# A nanobody against the cyanophage Pam3 baseplate plug gp18

The binder covered a patch of β-strands and neighboring loops on the cyanophage baseplate Pam3 plug gp18 domain-containing protein, where hydrophobic and charged side chains lay near both ends of the modelled chain. All structures and binding outcomes here were computed, not measured.

Target sequence: MQEIPLNNGASNSHQTFTVKLGDNVLDFALDYISYTDKPAWTMTVSQDGINYITGAMLVPNAEVSKAYRAGLGRFFFVGDEVTIDNLGVDNHLLWVPE

Starting nanobody (VHH): DVQLVESGGGLVQAGGSLRLSCAASGFIGRIIEEYWGRQAPGKGREWVSDISGKDGSTYYASSVKGRFTISRDNAKNTLYLQMNNLKPEDTALYYCVKIALGPDGSGVFVWGQGTQVTVSS

Folding the sequences together gives this model.
Amino acid sequence: MQEIPLNNGASNSHQTFTVKLGDNVLDFALDYISYTDKPAWTMTVSQDGINYITGAMLVPNAEVSKAYRAGLGRFFFVGDEVTIDNLGVDNHLLWVPE
Amino acid sequence: DVQLVESGGGLVQAGGSLRLSCAASGFIGRIIEEYWGRQAPGKGREWVSDISGKDGSTYYASSVKGRFTISRDNAKNTLYLQMNNLKPEDTALYYCVKIALGPDGSGVFVWGQGTQVTVSS
Repeated sequence: MQEIPLNNGASNSHQTFTVKLGDNVLDFALDYISYTDKPAWTMTVSQDGINYITGAMLVPNAEVSKAYRAGLGRFFFVGDEVTIDNLGVDNHLLWVPE
Repeated sequence: DVQLVESGGGLVQAGGSLRLSCAASGFIGRIIEEYWGRQAPGKGREWVSDISGKDGSTYYASSVKGRFTISRDNAKNTLYLQMNNLKPEDTALYYCVKIALGPDGSGVFVWGQGTQVTVSS
């Protein structure tokens, strides 16, 4: 199981990065949402312009997307509920190879 | 509903050892991943160690590497955490988690209430 490091804080409320996971190079976009009474972070994962996960909410102790995605592995989010400042500190984005 | 039951926690002096156990109340199906987490008072939940359901590969957080050992007894369907050279900063509620393949192909978390470990100086 591999951890994907995340950036927190208002300056990273929209962040993009690329990570090699197994044999795949995947593009990540994370977005903070402040319109509700609860903080939320969403995640989009794509490869070559094709979205495999689109705007999935990062909810603790759950698979990031319920949809099975063969060949890319699985994403899990563990730890505490998100805030703008605790992303990747009190919680962790994890990847499990297929 | 299947639940996990952790045991083996307690009060121990620094430098001591404990072995935690995690047993399932019933059949869980195909396991993707199993892990131990912990939560200290006033702190977030921390991933400690995991073991792959696919090939049995193990991983450890840097804070416990070399001191803790995760293992699985497939015949008993039991997950273990051997904790050696315990330190006061290891004081936490320890919980096991199993991620199983659900009927819709998604990963389903199965977990229990945890077992308290308290390390006195």

Numbering is sequential along each chain, not by an antibody scheme, and residues belong to the binder unless marked as the target's. Each variant was built on the template, meaning the best design up to that point.

## CDR1, CDR3 and the target's strands

The first substitution was Ile99 to Thr, at a CDR3 residue that rested against target Phe76. Adding it was predicted to weaken binding. No reliable pose emerged, but a smaller, more polar side chain probably suited the aromatic ring less well.

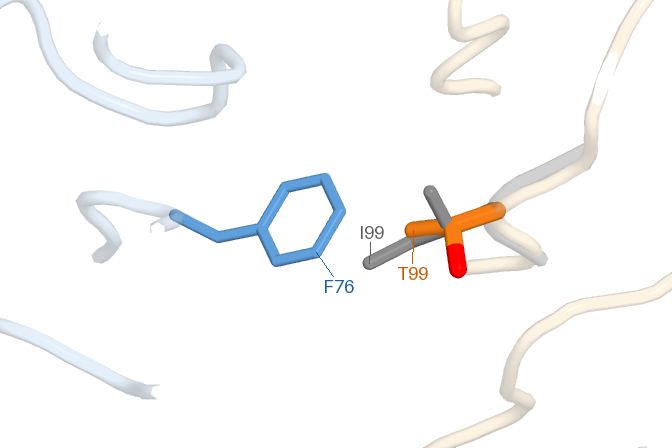
Ile99 to Thr beside target Phe76, overlaid on the earlier pose, with the old side chain gray, the new one orange and the target blue. These views use one predicted model apiece and draw its polar contacts as dashes; the discussion ignores those that don't recur across predictions.

Next came Ile32 to Leu, Glu33 to Phe, Lys54 to Ser and Gly102 to Thr. In CDR1, Ile32 touched target Arg74 and Glu33 target Met1; Lys54 in CDR2 hydrogen-bonded to the backbone of target Glu98, and Gly102 had no stable partner. Compared with the template, the set produced looser predicted binding, with no dependable pose to explain why.

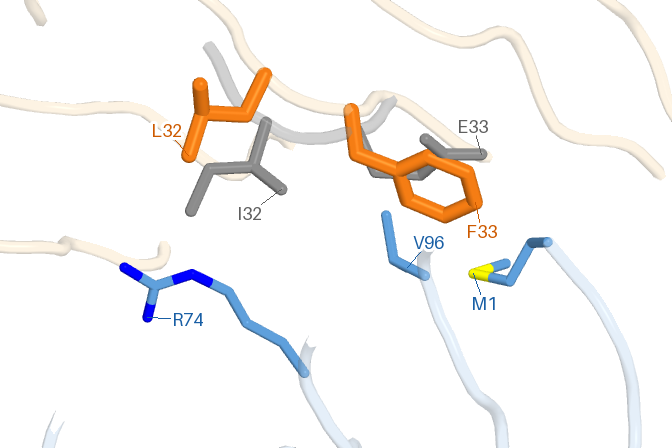
Glu33 to Phe and Ile32 to Leu, overlaid on the earlier pose near target Met1, Arg74 and Val96.

Leu101 to Glu changed a CDR3 residue that grazed target Arg74. Honestly, this mutant looked like an improvement in the predictions, and it became the template. Glu101 formed a salt bridge with that arginine, the likely source of the gain. The pose also shifted, bringing Trp47 against target Met1.

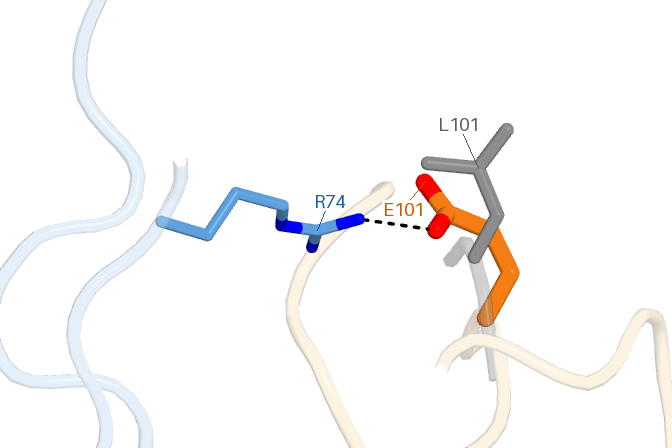
Leu101 to Glu beside target Arg74.

Lys54 to Tyr, Ser106 to Arg and Gly107 to Glu followed. Lys54 held target Glu98, Ser106 brushed target Glu63, Lys66 and Arg74, and the Gly107 backbone hydrogen-bonded to target Glu63. With these substitutions, predicted affinity fell sharply and the pose became uncertain. Both new CDR3 charges may have met like charges on the target.

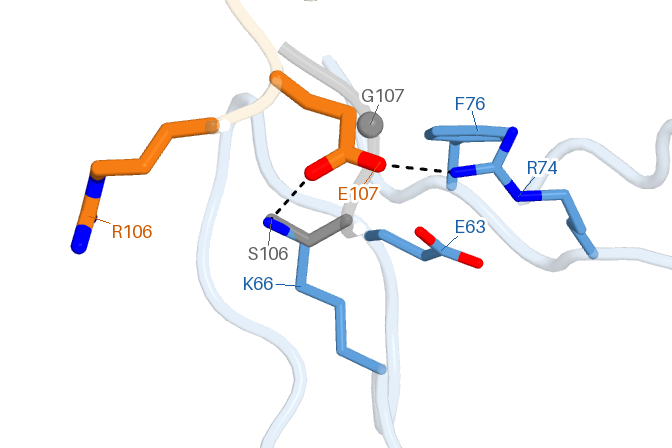
Gly107 to Glu and Ser106 to Arg near target Glu63, Lys66, Arg74 and Phe76.

Another variant combined Gly29 to Phe, Ile32 to Leu and Val108 to Phe. Only Ile32 had made contact, lightly, with target Arg74, Phe76 and Val96. The trio amounted to a large predicted upgrade and was carried forward. Leu32 settled against target Arg74 and Phe76, Phe108 skimmed that same ring, and Phe29 found no lasting partner. Trp111 gained target Val78, while Trp47 left target Met1. Better hydrophobic packing plausibly helped, though no substitution was isolated.

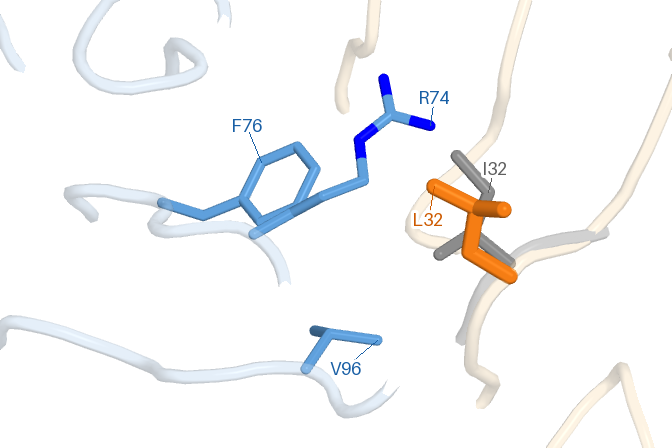
Ile32 to Leu with target Arg74, Phe76 and Val96.

## Around the target's chain ends and Phe76

Tyr35 to Leu, Tyr59 to Glu and Gly107 to Leu replaced one ring lying against target Met1, another grazing it, and the glycine bonded to target Glu63. Adding them was expected to make binding much weaker. The binder could not be placed reliably; perhaps position 107 lacked room for a side chain.

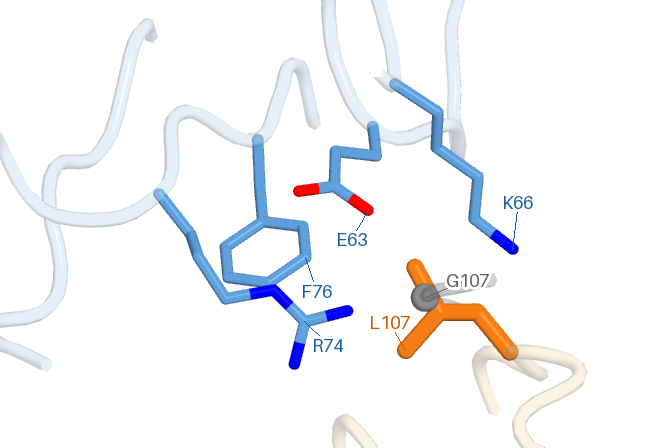
Gly107 to Leu near target Glu63, Lys66, Arg74 and Phe76.

Glu33 to Phe, Lys54 to Ser and Gly102 to Thr returned alongside Phe108 to Val. Glu33 contacted target Met1 and Val96, Lys54 held target Glu98, Phe108 skimmed target Phe76, and Gly102 was free. Relative to the template, modelled binding was far looser. Phe33 kept both partners, but the other three had none, and Tyr35 left target Met1. Those lost contacts probably contributed.

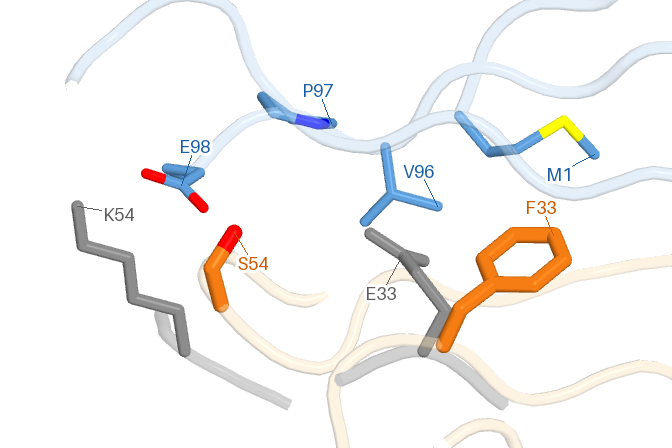
Glu33 to Phe and Lys54 to Ser with target Met1, Val96, Pro97 and Glu98.

Asp50 to Thr, Ile99 to Gly and Glu101 to Ala altered the partners of target Met1, Phe76 and Arg74, respectively. This mutant looked like a big step backward computationally. It had no trustworthy pose, plausibly because hydrophobic packing and a salt bridge were removed together.

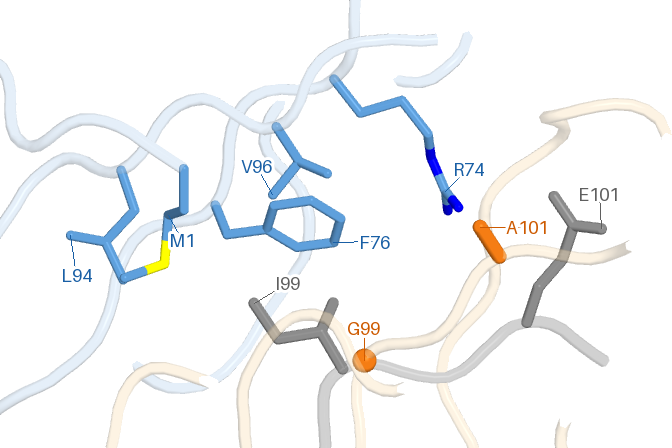
Ile99 to Gly and Glu101 to Ala near target Arg74, Phe76 and Val96.

## CDR3 near target Asn61, and the flanking loops

Phe109 lay across target Asn61, Ala62, Phe76 and Val78. Phe109 to Pro came with Glu33 to Val, Lys54 to Ser and Phe108 to Val, at positions facing target Met1, Glu98 and Phe76, respectively. Computed affinity dropped steeply, leaving no convincing pose. Proline may have distorted the CDR3 backbone.

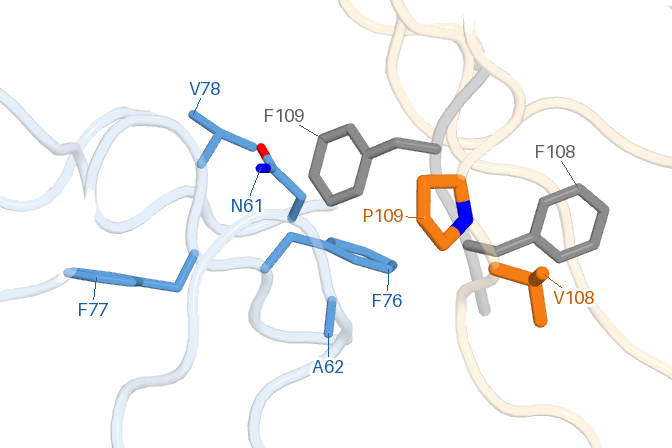
Phe109 to Pro and Phe108 to Val near target Asn61, Ala62, Phe76 and Val78.

Glu33 to Met, Ile99 to Leu and Phe109 to Tyr changed a neighbor of target Met1 and two of target Phe76. Together they counted as a major predicted downgrade. Met33 and Leu99 kept the old contacts, while Tyr109 lost target Ala62 and Phe76 and hydrogen-bonded to the backbone of target Gly79. Lys54 stopped packing against target Glu98. The contacts offered no clear culprit.

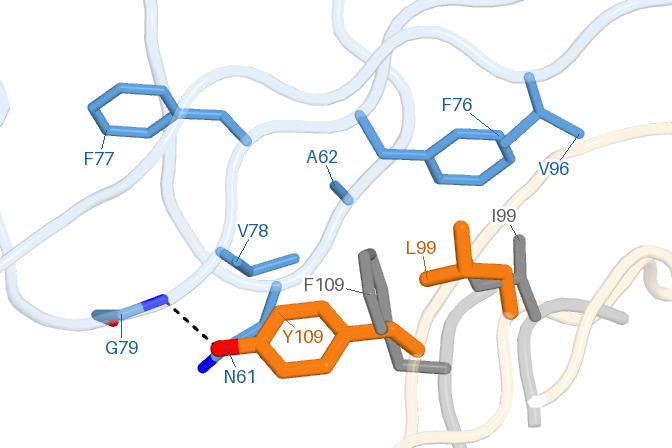
Phe109 to Tyr and Ile99 to Leu with target Asn61, Phe76, Val78 and Gly79.

Leu32 to Glu, Asp50 to Trp and Phe109 to Ile again involved two partners of target Phe76 and, at position 50, one of target Met1. Adding them was predicted to weaken binding greatly. In a shifted pose, Trp50 spread over target Met1, Phe76, Leu94 and Val96, Ile109 kept only target Asn61, and Glu33 and Tyr35 left target Met1. Glu32 and Glu33 both paired with target Arg74, but Glu32 sat near target Glu63, where repulsion may have offset the gains.

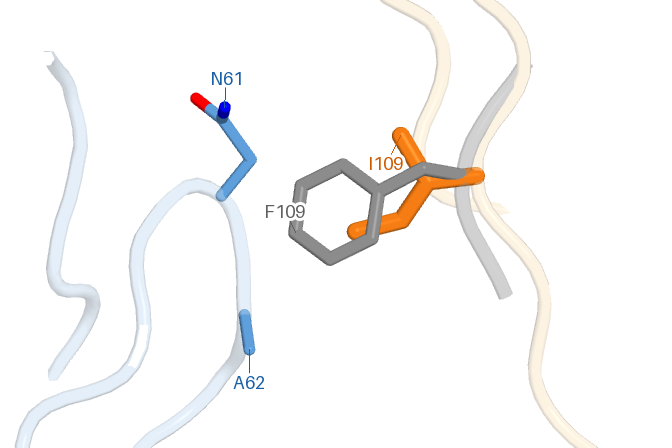
Phe109 to Ile by target Asn61 and Ala62, with the old binder overlaid on the new pose.

Glu33 to Val, Lys54 to Ser, Ser106 to Asp and Phe109 to Thr changed residues facing target Met1, Glu98, Lys66 and Phe76, respectively. Against the template, they produced much looser predicted binding. Thr109 touched target Asn61 and hydrogen-bonded to its backbone, but the other three made faint contact or none, which likely outweighed that bond.

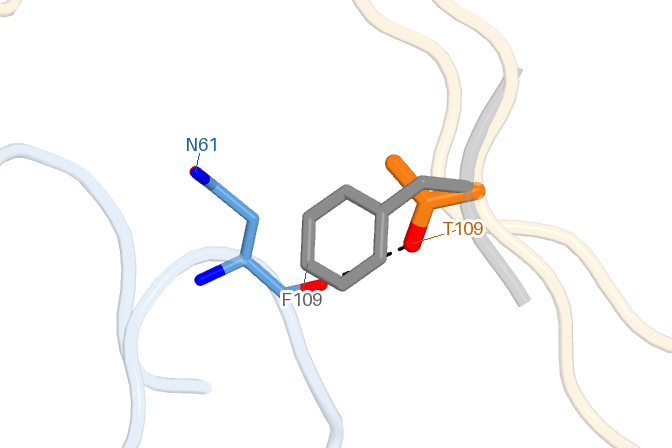
Phe109 to Thr by target Asn61, with the old binder overlaid on the new pose.

Phe29 to Ser, at a position without stable contacts, accompanied Glu33 to Leu, Lys54 to Ser and Ser106 to Asp, at positions facing target Met1, Glu98 and Lys66. The mutant looked like a step backward in the modelling. Asp106 formed a salt bridge with target Lys66, and Trp47 reached target Met1 and Leu94. That apparently did not make up for contacts lost at positions 33, 35, 54 and 111.

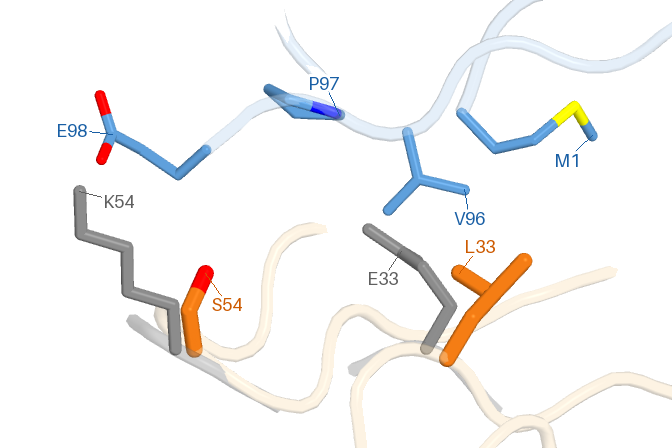
Glu33 to Leu and Lys54 to Ser with target Met1, Val96, Pro97 and Glu98.

Lys54 to Arg, Ile99 to Val and Phe109 to Met swapped the partner of target Glu98 and two residues on target Phe76. With them, expected affinity fell a long way. Val99 and Met109 still reached that ring, and Tyr35 and Arg45 gained contacts, but Arg54 merely brushed target Pro97. The lost hydrogen bond or a poorer fit at 99 could have been responsible.

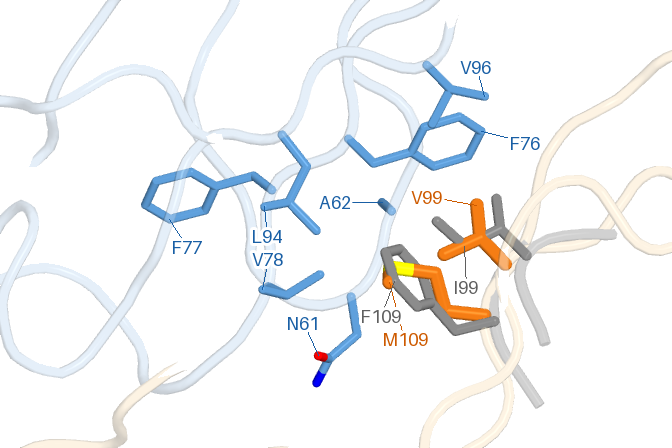
Phe109 to Met and Ile99 to Val near target Asn61, Phe76, Val78 and Val96.

## CDR1 and the CDR3 backbone

Leu32 to Ile, Tyr35 to Phe, Gly105 to Ser and Phe108 to Gly came together. Leu32 and the Gly105 backbone engaged target Arg74, Tyr35 met target Met1, and Phe108 grazed target Phe76. The result was a large predicted downgrade. Phe35 held its contact and Ser105 added a backbone bond to target Lys66, but Ile32 traded target Arg74 and Phe76 for Val96, and Gly108 had no partner. Poorer coverage of target Phe76 was a plausible cause.

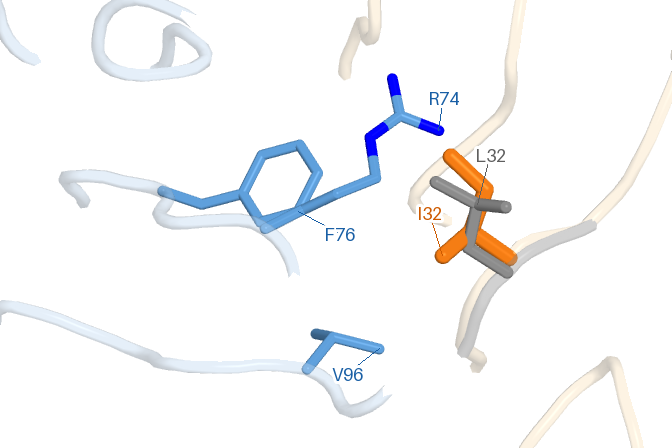
Leu32 to Ile with target Arg74, Phe76 and Val96.

Then came Glu33 to Ser, Tyr59 to Asp, Ser106 to Asp and Phe109 to Ala. Glu33 rested on target Met1 and Val96, Tyr59 and Ser106 made glancing contacts, and Phe109 covered target Asn61, Ala62, Phe76 and Val78. Adding these was predicted to tighten binding, and the variant became the template. Ala109 sat against target Asn61 with a hydrogen bond between their backbones, while the other three hardly touched the target. Tyr35 gained target Leu94 and framework Arg45 gained target Val89 and Asp90, although Lys54 lost its packing on target Glu98. Smaller side chains may have let the backbones approach more closely.

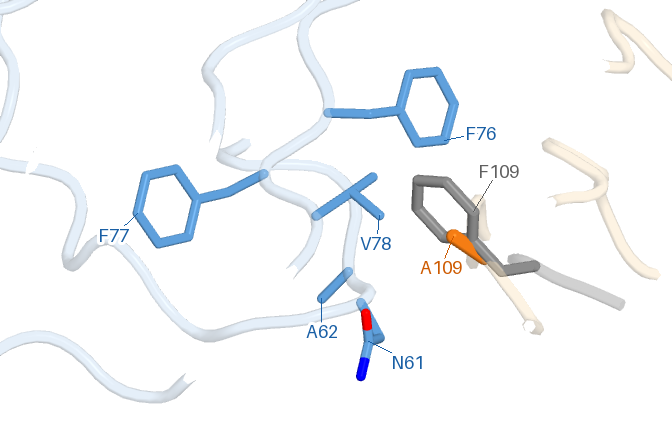
Phe109 to Ala with target Asn61, Ala62, Phe76 and Val78.

Tyr35 to Arg, Gly107 to Lys and Ala109 to Val replaced the ring on target Met1 and Leu94 and the backbone partners of target Glu63 and Asn61. Compared with the template, they gave far looser predicted binding and no credible pose. Charge on a hydrophobic patch and crowding along CDR3 were both possible reasons.

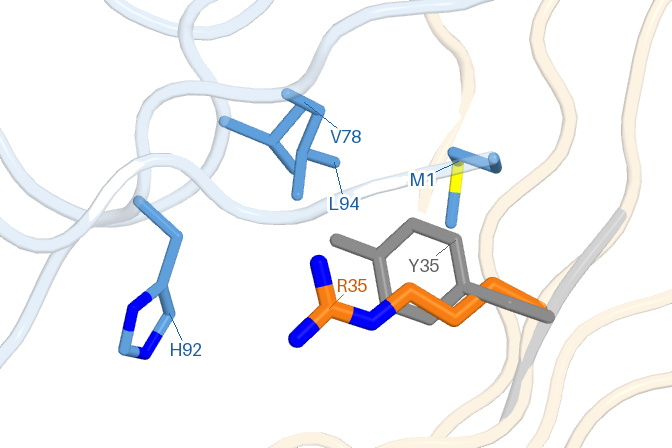
Tyr35 to Arg, overlaid on the earlier pose near target Met1, Val78, His92 and Leu94.

## The whole interface

The best design overall was: DVQLVESGGGLVQAGGSLRLSCAASGFIFRILSEYWGRQAPGKGREWVSDISGKDGSTDYASSVKGRFTISRDNAKNTLYLQMNNLKPEDTALYYCVKIAEGPDGDGFAVWGQGTQVTVSS

It carried Gly29 to Phe, Ile32 to Leu, Glu33 to Ser, Tyr59 to Asp, Leu101 to Glu, Ser106 to Asp, Val108 to Phe and Phe109 to Ala. Its predicted binding was far better than the starting design's, with moderate confidence in the modelled interface.

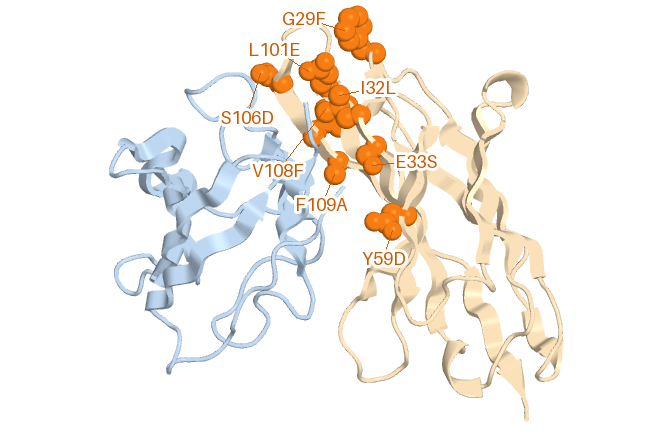
The final complex, with the target pale blue, the binder pale orange and side chains that differ from the start as orange spheres.

The predictions favored hydrophobic cover for target Phe76, from Ile99 and Leu32, and an acidic Glu101 opposite target Arg74; only positions 99 and 101 were tested alone. The preferred design also kept Phe108, aromatic Tyr35 on target Met1 and Leu94, Lys54 bonded to target Glu98, and Arg45 paired with target Asp80. Small residues at 105, 107 and 109 supplied backbone hydrogen bonds to target Lys66, Arg74, Glu63 and Asn61.

The predictions disfavored threonine at 99 and, on the less direct evidence of combined substitutions, bulky side chains at 107, proline at 109, charge at 32 or 35, and replacing Lys54 or Phe108.